# Editing an antibody Fv against a HigB family toxin

The target was a type II toxin-antitoxin system HigB family toxin from Cyanobacteriota.

Target sequence: MHLITRPRLLEDAEGFPKDIQKEVRAWCSVVKKAEWQCLDDIRSTYSRSVDKVGNFLVFNIKTCRLIVGFNYESQTLYYKYFLTHDEYDQEEWKNDPYFKKVEKE

Starting Fv, numbered sequentially along each chain: VH: EVQLVQSGAEVKKPGESLKISCKGSGYTSERDFDAWVRQMPGKGLEWMGMIYLGTGETRYSPSFQGQVTISADKSITTAYLQWSSLKASDTAMYYCARTSFLRFSPLQYWGQGTLVTVSS VL: DIVMTQTPLSSPVTLGQPASISCRSSQSLYEYFFITRLSWLQQRPGQPPRLLIYKASTRASGVPDRFSGSGAGTDFTLKISRVEAEDVGVYYCMQHERRPYTFGGGTKVEIK

The two are predicted to dock like this:
Amino acid sequence: MHLITRPRLLEDAEGFPKDIQKEVRAWCSVVKKAEWQCLDDIRSTYSRSVDKVGNFLVFNIKTCRLIVGFNYESQTLYYKYFLTHDEYDQEEWKNDPYFKKVEKE
Amino acid sequence: EVQLVQSGAEVKKPGESLKISCKGSGYTSERDFDAWVRQMPGKGLEWMGMIYLGTGETRYSPSFQGQVTISADKSITTAYLQWSSLKASDTAMYYCARTSFLRFSPLQYWGQGTLVTVSS
Amino acid sequence: DIVMTQTPLSSPVTLGQPASISCRSSQSLYEYFFITRLSWLQQRPGQPPRLLIYKASTRASGVPDRFSGSGAGTDFTLKISRVEAEDVGVYYCMQHERRPYTFGGGTKVEIK
């Protein structure tokens, strides 16, 4: 799948410890090779570390949360947020207009 | 609420060193950063670089790479901008600004500025 | 580097009349599902810059509703619906999509 954009995600991750940055790069490599068609496909790789919340996919990256939009038809993931556990629990990311949007590319 | 207080105005000669400070108060996140912005007399704004307050990692604009050093003391929530050898062309107003990534509001908080005058 | 081009350079406006400031980026600041990383700053005479608008159209806390931002991609606009005496100053657009972060050249708003 295509990640839009890998540079944006890596820049946002720069404020985190190096081990977290390494896991983000590893996640990017998995996404690049993946041809996921649904959540169940993603869960074959990430079972307990991914969930769909509203219109987003939320991945666990150590203690952090990586939040992406998705379009299976175009084979694209859209980077939205990379949050600490505390930032994620504040749920301000749910105010994103795409959170409840009906899926339409 | 975040407040940024900068060190006072400086009058220096070419070749002298200088370190100016920006002390913050209020909430700080691991991903927040302080940026330094230059405004030369009668000119616009220039982003010089930034420091992540949580890790101490820095990023510089190519125009300022090797010209200045950005650092921080996390224990007192203070960022610094320093020159090893000032030039007359360094005469400017220098602002610090803090970005809160949680709100996606870059440069949300600004210091009052530090006027640096470099003349022989 | 992303170049930000502002027009006009100076905007003398009659008190109570509208002002409109344009900002153009050399590269798109909008992509599908992304937050538009474009901000507008106000610098009143003798003061530090102040954040007015972020995400192209979201007013910062305490900013009057006479200020509005719009645009996407490469073309952005700041509007002041009715200019007041306190609105005198220089306005800058700024992108933070890609480092180095860059500012427009500024637009001076003044009362004529």

All structures and outcomes here were computed from predictions of the binding interface, not measured.

## VL CDR1 and the target loop around G15

Round 1 tried VL F33I and VL I35F. Predicted affinity was essentially unchanged, and the starting design remained the reference. VL I33 still packed against target Y78 and Y98 but lost the backbone hydrogen bond to K80, while VL F35 only grazed target Y81.

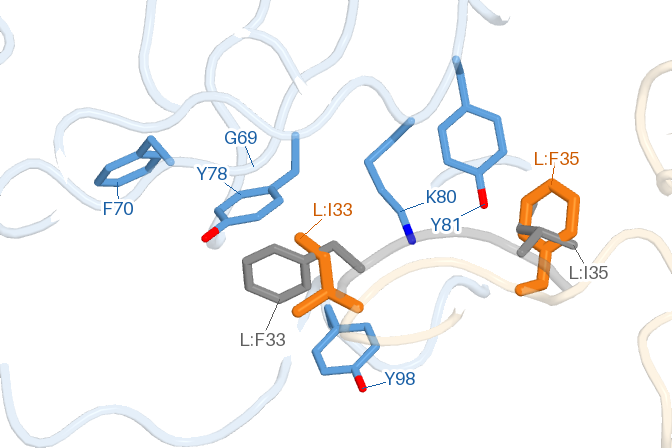
VL F33I and VL I35F near target Y78, K80, Y81 and Y98, with old side chains gray, new ones orange and target residues blue. Here and below, any dashes link polar atoms that lie close in one sampled model; the text counts only contacts that most of the models share.

Round 2, VH T55M with VL Y101E, was disfavored by the calculation. No reliable pose emerged. VL Y101 had hydrogen-bonded to target E11, so a glutamate there may have been repelled.

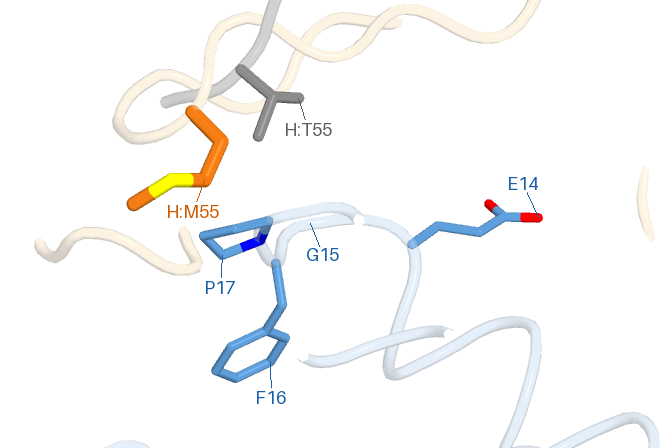
VH T55M beside target E14, G15, F16 and P17.

In round 3, VH T55V and VH R103L raised predicted affinity and entered the reference. Valine settled against target G15, F16 and P17, which threonine had only brushed, suggesting that a methyl suited this nonpolar patch better than a hydroxyl. VH L103 traded a salt bridge with target E92 for packing. Either edit could have supplied the gain.

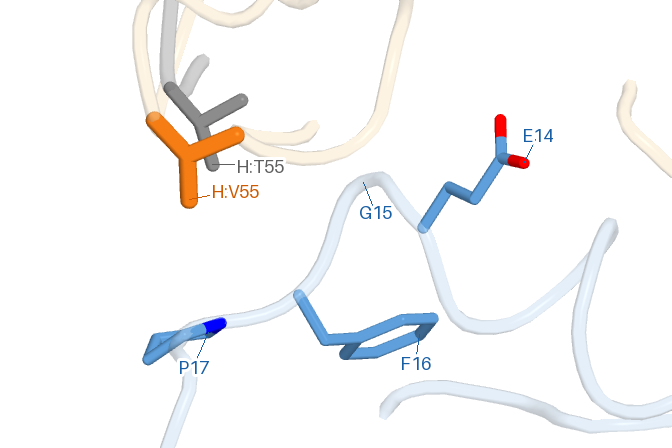
VH T55V beside target E14, G15, F16 and P17.

With VH E57W and VL F33W in round 4, the modelled interaction got weaker. VH W57 lay against target Q21, giving up a salt bridge to K18, a plausible cost. VL W33 kept target Y78 and touched Y98 instead of K80.

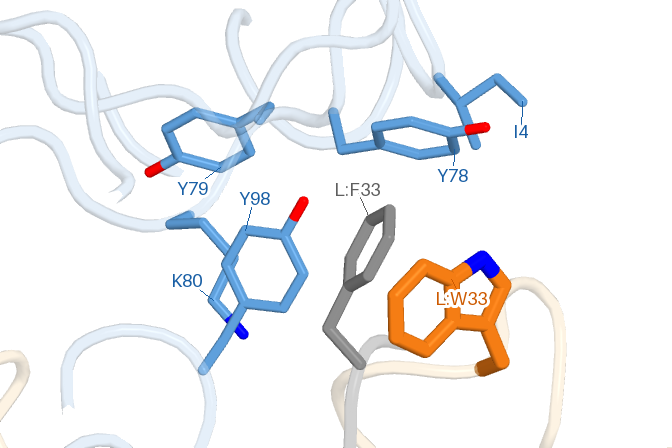
VL F33W among target Y78, K80 and Y98.

## Around VH Y52

Round 5 paired VH R31N with VH Y52K, and predicted affinity was far lower. The variant could not be placed confidently. In the reference, VH R31 formed a salt bridge with target E87 and a hydrogen bond to the F82 backbone, links that a short, neutral asparagine probably could not reproduce. VH Y52 hydrogen-bonded to target E14 and lay against E14 and G15.

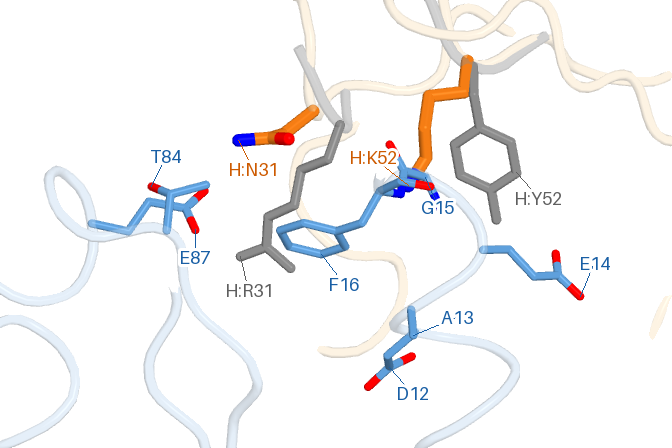
VH R31N and VH Y52K, laid onto the earlier pose, near target E14, F16 and E87.

Round 6, VH Y52R with VH L103Y, was strongly disfavored by the calculation. Arginine might have complemented target E14, and tyrosine added bulk where leucine met target E92, but the pose was too uncertain to show what either did.

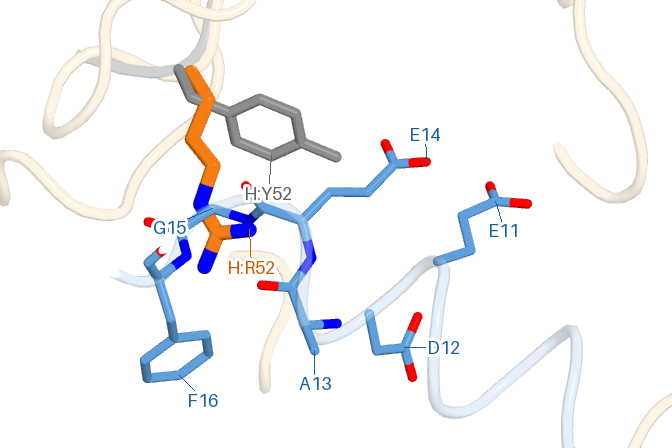
VH Y52R, laid onto the earlier pose, near target E11, E14 and G15.

VH Y52F and VL R99F, in round 7, made the modelled interaction much weaker. No dependable pose resulted. The edits removed the hydroxyl that bonded to target E14 and the charge that paired with E11 and E14, probably depriving those acids of partners.

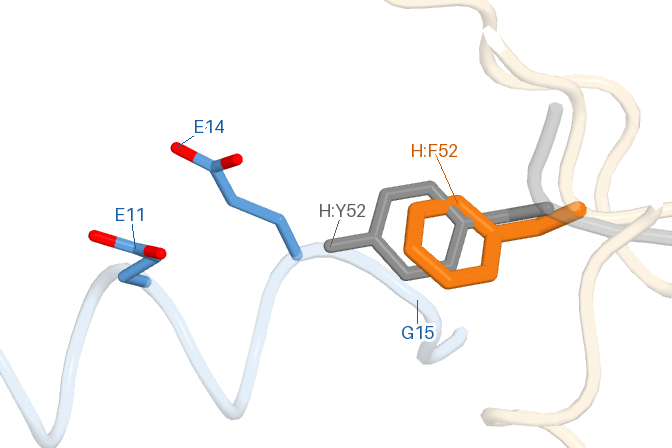
VH Y52F near target E11, E14 and G15.

In round 8, VH Y52L and VL R37K lowered predicted affinity sharply. Placement was again uncertain. Leucine lacked tyrosine's ring and hydroxyl, and lysine may not have matched arginine's packing against target R8.

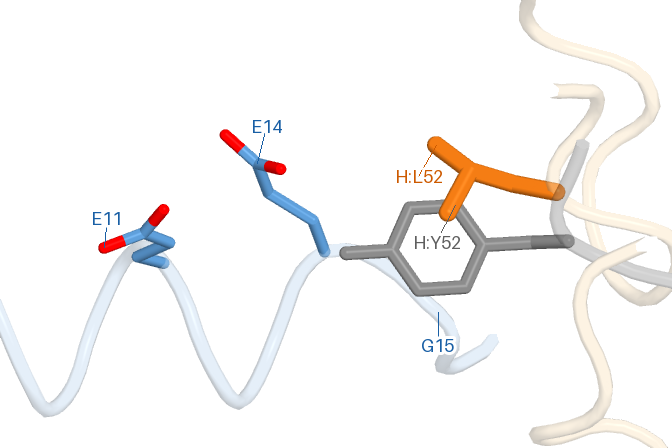
VH Y52L near target E11, E14 and G15.

## The target strand around K80 and the charged helices

Round 9 combined VL F34L and VL I35P, which the calculation favored, making this the reference. VL F34 had rested on target P97, whereas leucine packed against Y79 and K80. VL P35 made no lasting contact, but VL E31 gained a salt bridge to target R8. Proline may have helped by shaping the loop, though the edits were not tested separately.

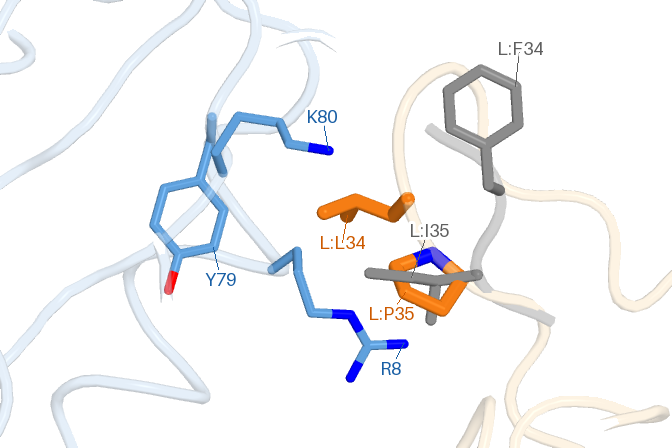
VL F34L and VL I35P near target R8, Y79 and K80, with the old binder laid onto the new pose.

After VH F104Y and VL L34E in round 10, predicted affinity was far lower. VH Y104 lost most of the packing against target Y81, as did VL E34 against target Y79 and K80, and VL R37 lost its salt bridge to target D12. This strand seemed to prefer nonpolar partners.

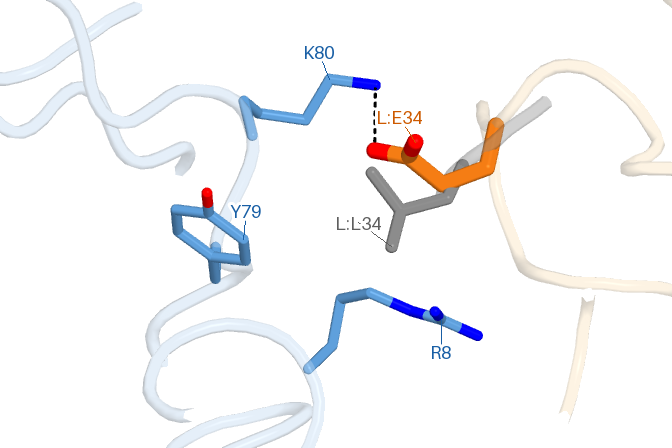
VL L34E near target R8, Y79 and K80.

Round 11 introduced VH E57R and VL R99H, and the modelled interaction weakened. VH R57 reached the backbone of target E14 but surrendered the K18 salt bridge. VL H99, shorter and mostly neutral, lost the bridges to target E11 and E14. The new hydrogen bond apparently did not compensate.

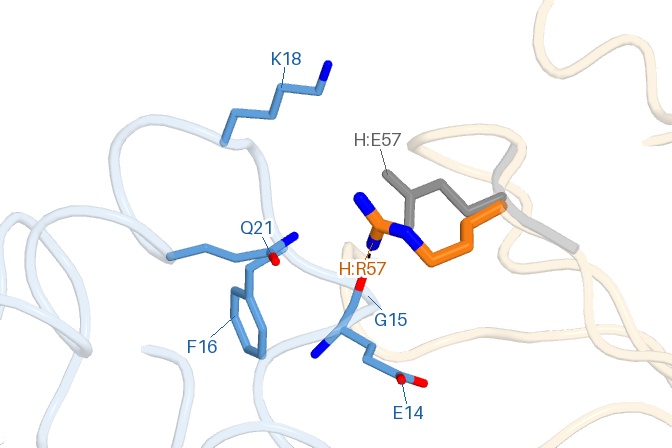
VH E57R near target E14, K18 and Q21.

Round 12, VH E30D with VL F33E, was disfavored by the calculation. VH D30 lost faint contacts with target G15 and P17. VL E33 kept its backbone bond to target K80 and contact with Y98, but no longer packed against G69, Y78 or K80, suggesting that hydrophobic surface mattered here.

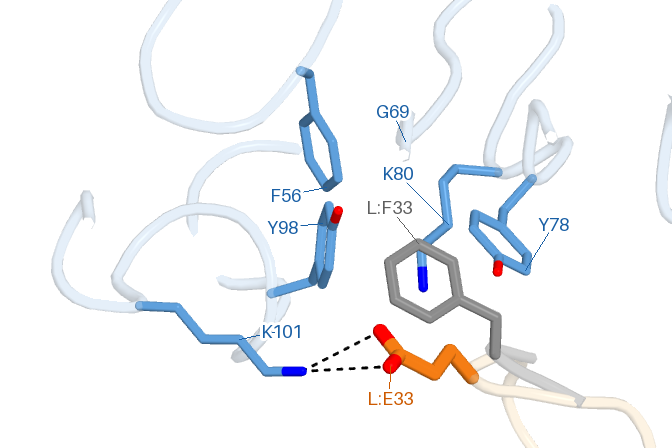
VL F33E among target G69, Y78, K80 and Y98.

In round 13, VH S29R and VH R31S lowered predicted affinity. VH R29 took over the salt bridge to target E87, while VH S31 retained only contact with target F16. Relocating the arginine preserved the charge pair but lost the bond to the target's F82 backbone, which may explain the decline.

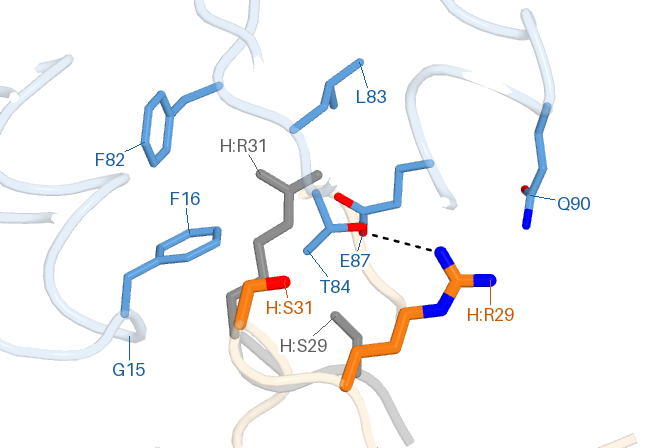
VH S29R and VH R31S near target F16, F82 and E87.

## The CDR3 loops and the base of VL CDR1

Round 14 tried VH L102H and VL R37E, and the modelled interaction got much weaker. VH H102 lost light contacts with target L83 and E87. VL R37 had packed against target R8 despite their like charges, while pairing with D12. Glutamate only skimmed R8 and lost that pairing, so D12 was plausibly the more important charge to match.

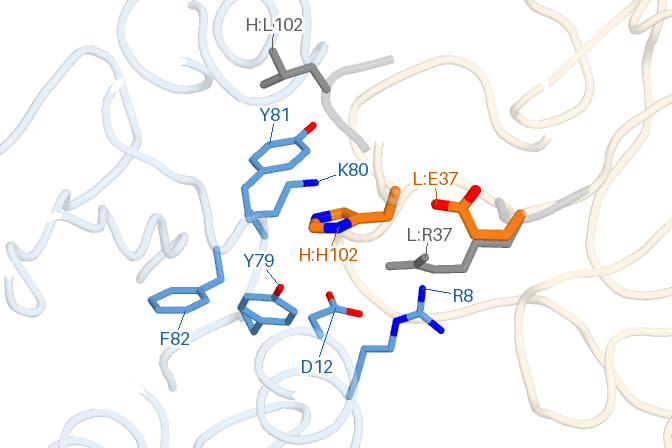
VH L102H and VL R37E with target R8, D12 and Y81, the old binder laid onto the new pose.

With VL R99A and VL Y101N in round 15, predicted affinity fell steeply. There was no trustworthy pose, but alanine could not supply the salt bridges to target E11 and E14, a likely contributor. VL Y101 had only brushed target E11 in this reference.

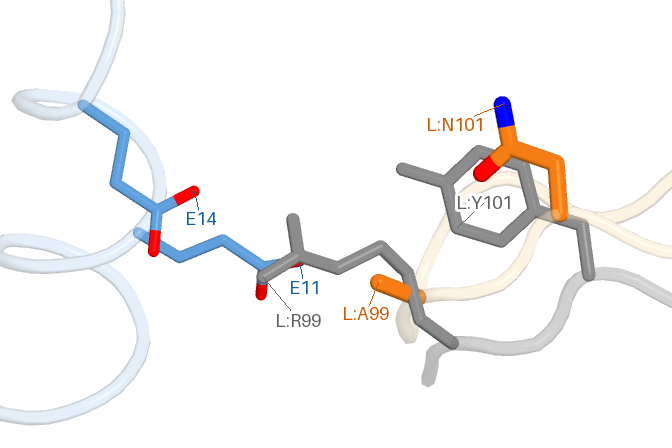
VL R99A and VL Y101N near target E11 and E14.

In round 16, VL L38F and VL E97Q strengthened the modelled interaction and were carried forward. VL F38 had no persistent target contact. VL Q97 kept a backbone hydrogen bond to target R8 but lost the salt bridge, while VL L34 gained packing against that arginine. These contacts did not clearly explain the gain.

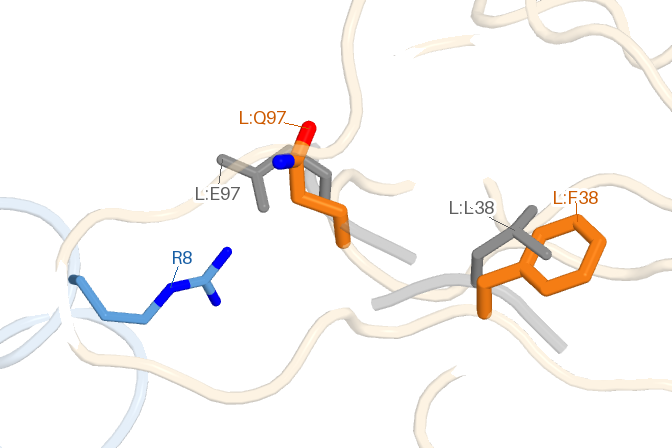
VL L38F and VL E97Q with target R8.

Round 17, VH S100G with VH F101R, was favored by the calculation and became the reference. Neither old residue had steadily touched the target; glycine did not either, and arginine only grazed target Q90 and E92. Elsewhere, VH L103 gained packing against target Y81 and L83, and VH E30 against target F16, although some contacts disappeared, including the bond from VH S29 to target E87. The benefit may have come indirectly, through loop rearrangement.

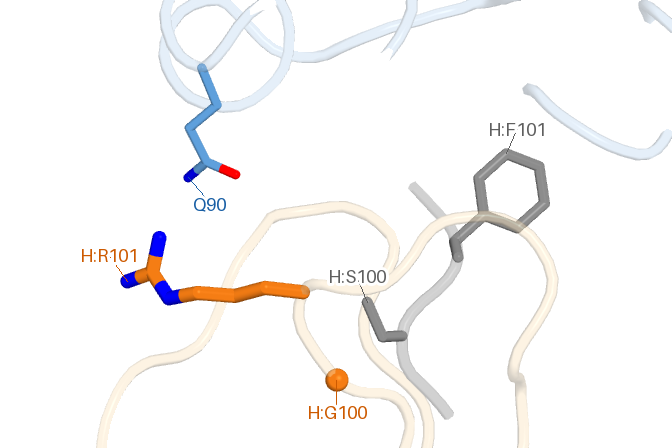
VH S100G and VH F101R near target Q90, with the old binder laid onto the new pose.

Round 18 paired VH Y52A with VH L103I, and predicted affinity was far lower. Alanine lost the hydrogen bond and packing with target E14 and scarcely reached G15. VH I103 still met target Y81 and L83 but lost the backbone bond to E92. Either loss could have contributed.

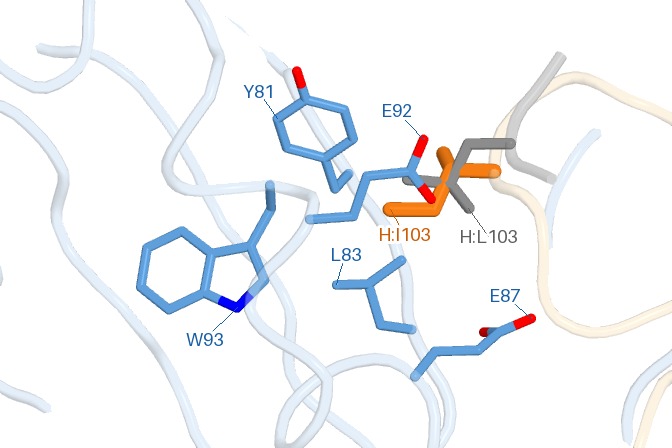
VH L103I among target Y81, L83 and E92.

## The whole interface

The best design came from round 17, with a confidently modelled interface and far higher predicted affinity than the start. It carried VH T55V, S100G, F101R and R103L, and VL F34L, I35P, L38F and E97Q.

Final sequence: VH: EVQLVQSGAEVKKPGESLKISCKGSGYTSERDFDAWVRQMPGKGLEWMGMIYLGVGETRYSPSFQGQVTISADKSITTAYLQWSSLKASDTAMYYCARTGRLLFSPLQYWGQGTLVTVSS VL: DIVMTQTPLSSPVTLGQPASISCRSSQSLYEYFLPTRFSWLQQRPGQPPRLLIYKASTRASGVPDRFSGSGAGTDFTLKISRVEAEDVGVYYCMQHQRRPYTFGGGTKVEIK

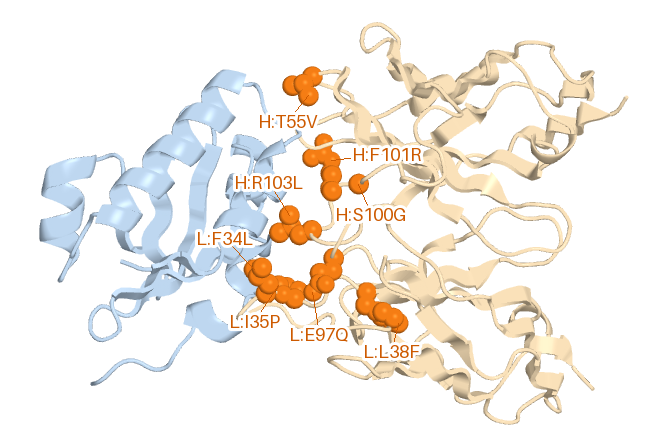
The final complex, with the target pale blue, the binder pale orange and side chains that differ from the start as orange spheres.

Because edits came in pairs, preferences at single positions remained inferences. At the target's helices, the predictions favored complementary charges: VL R99 for target E11 and E14, VL R37 for target D12, VH R31 for target E87 and VH E57 for target K18. They also favored keeping VH Y52 against target E14 and G15, since every variant replacing it fared far worse.

Elsewhere, they favored nonpolar side chains: VH V55 at the target's G15 loop, and VL F33, VL L34, VH L103 and VH F104 along target Y78 to L83. They disfavored variants that put glutamate against that strand or beside target E11, or broke the charge pairs above. The salt bridges from VH R103 and VL E97, however, appeared dispensable.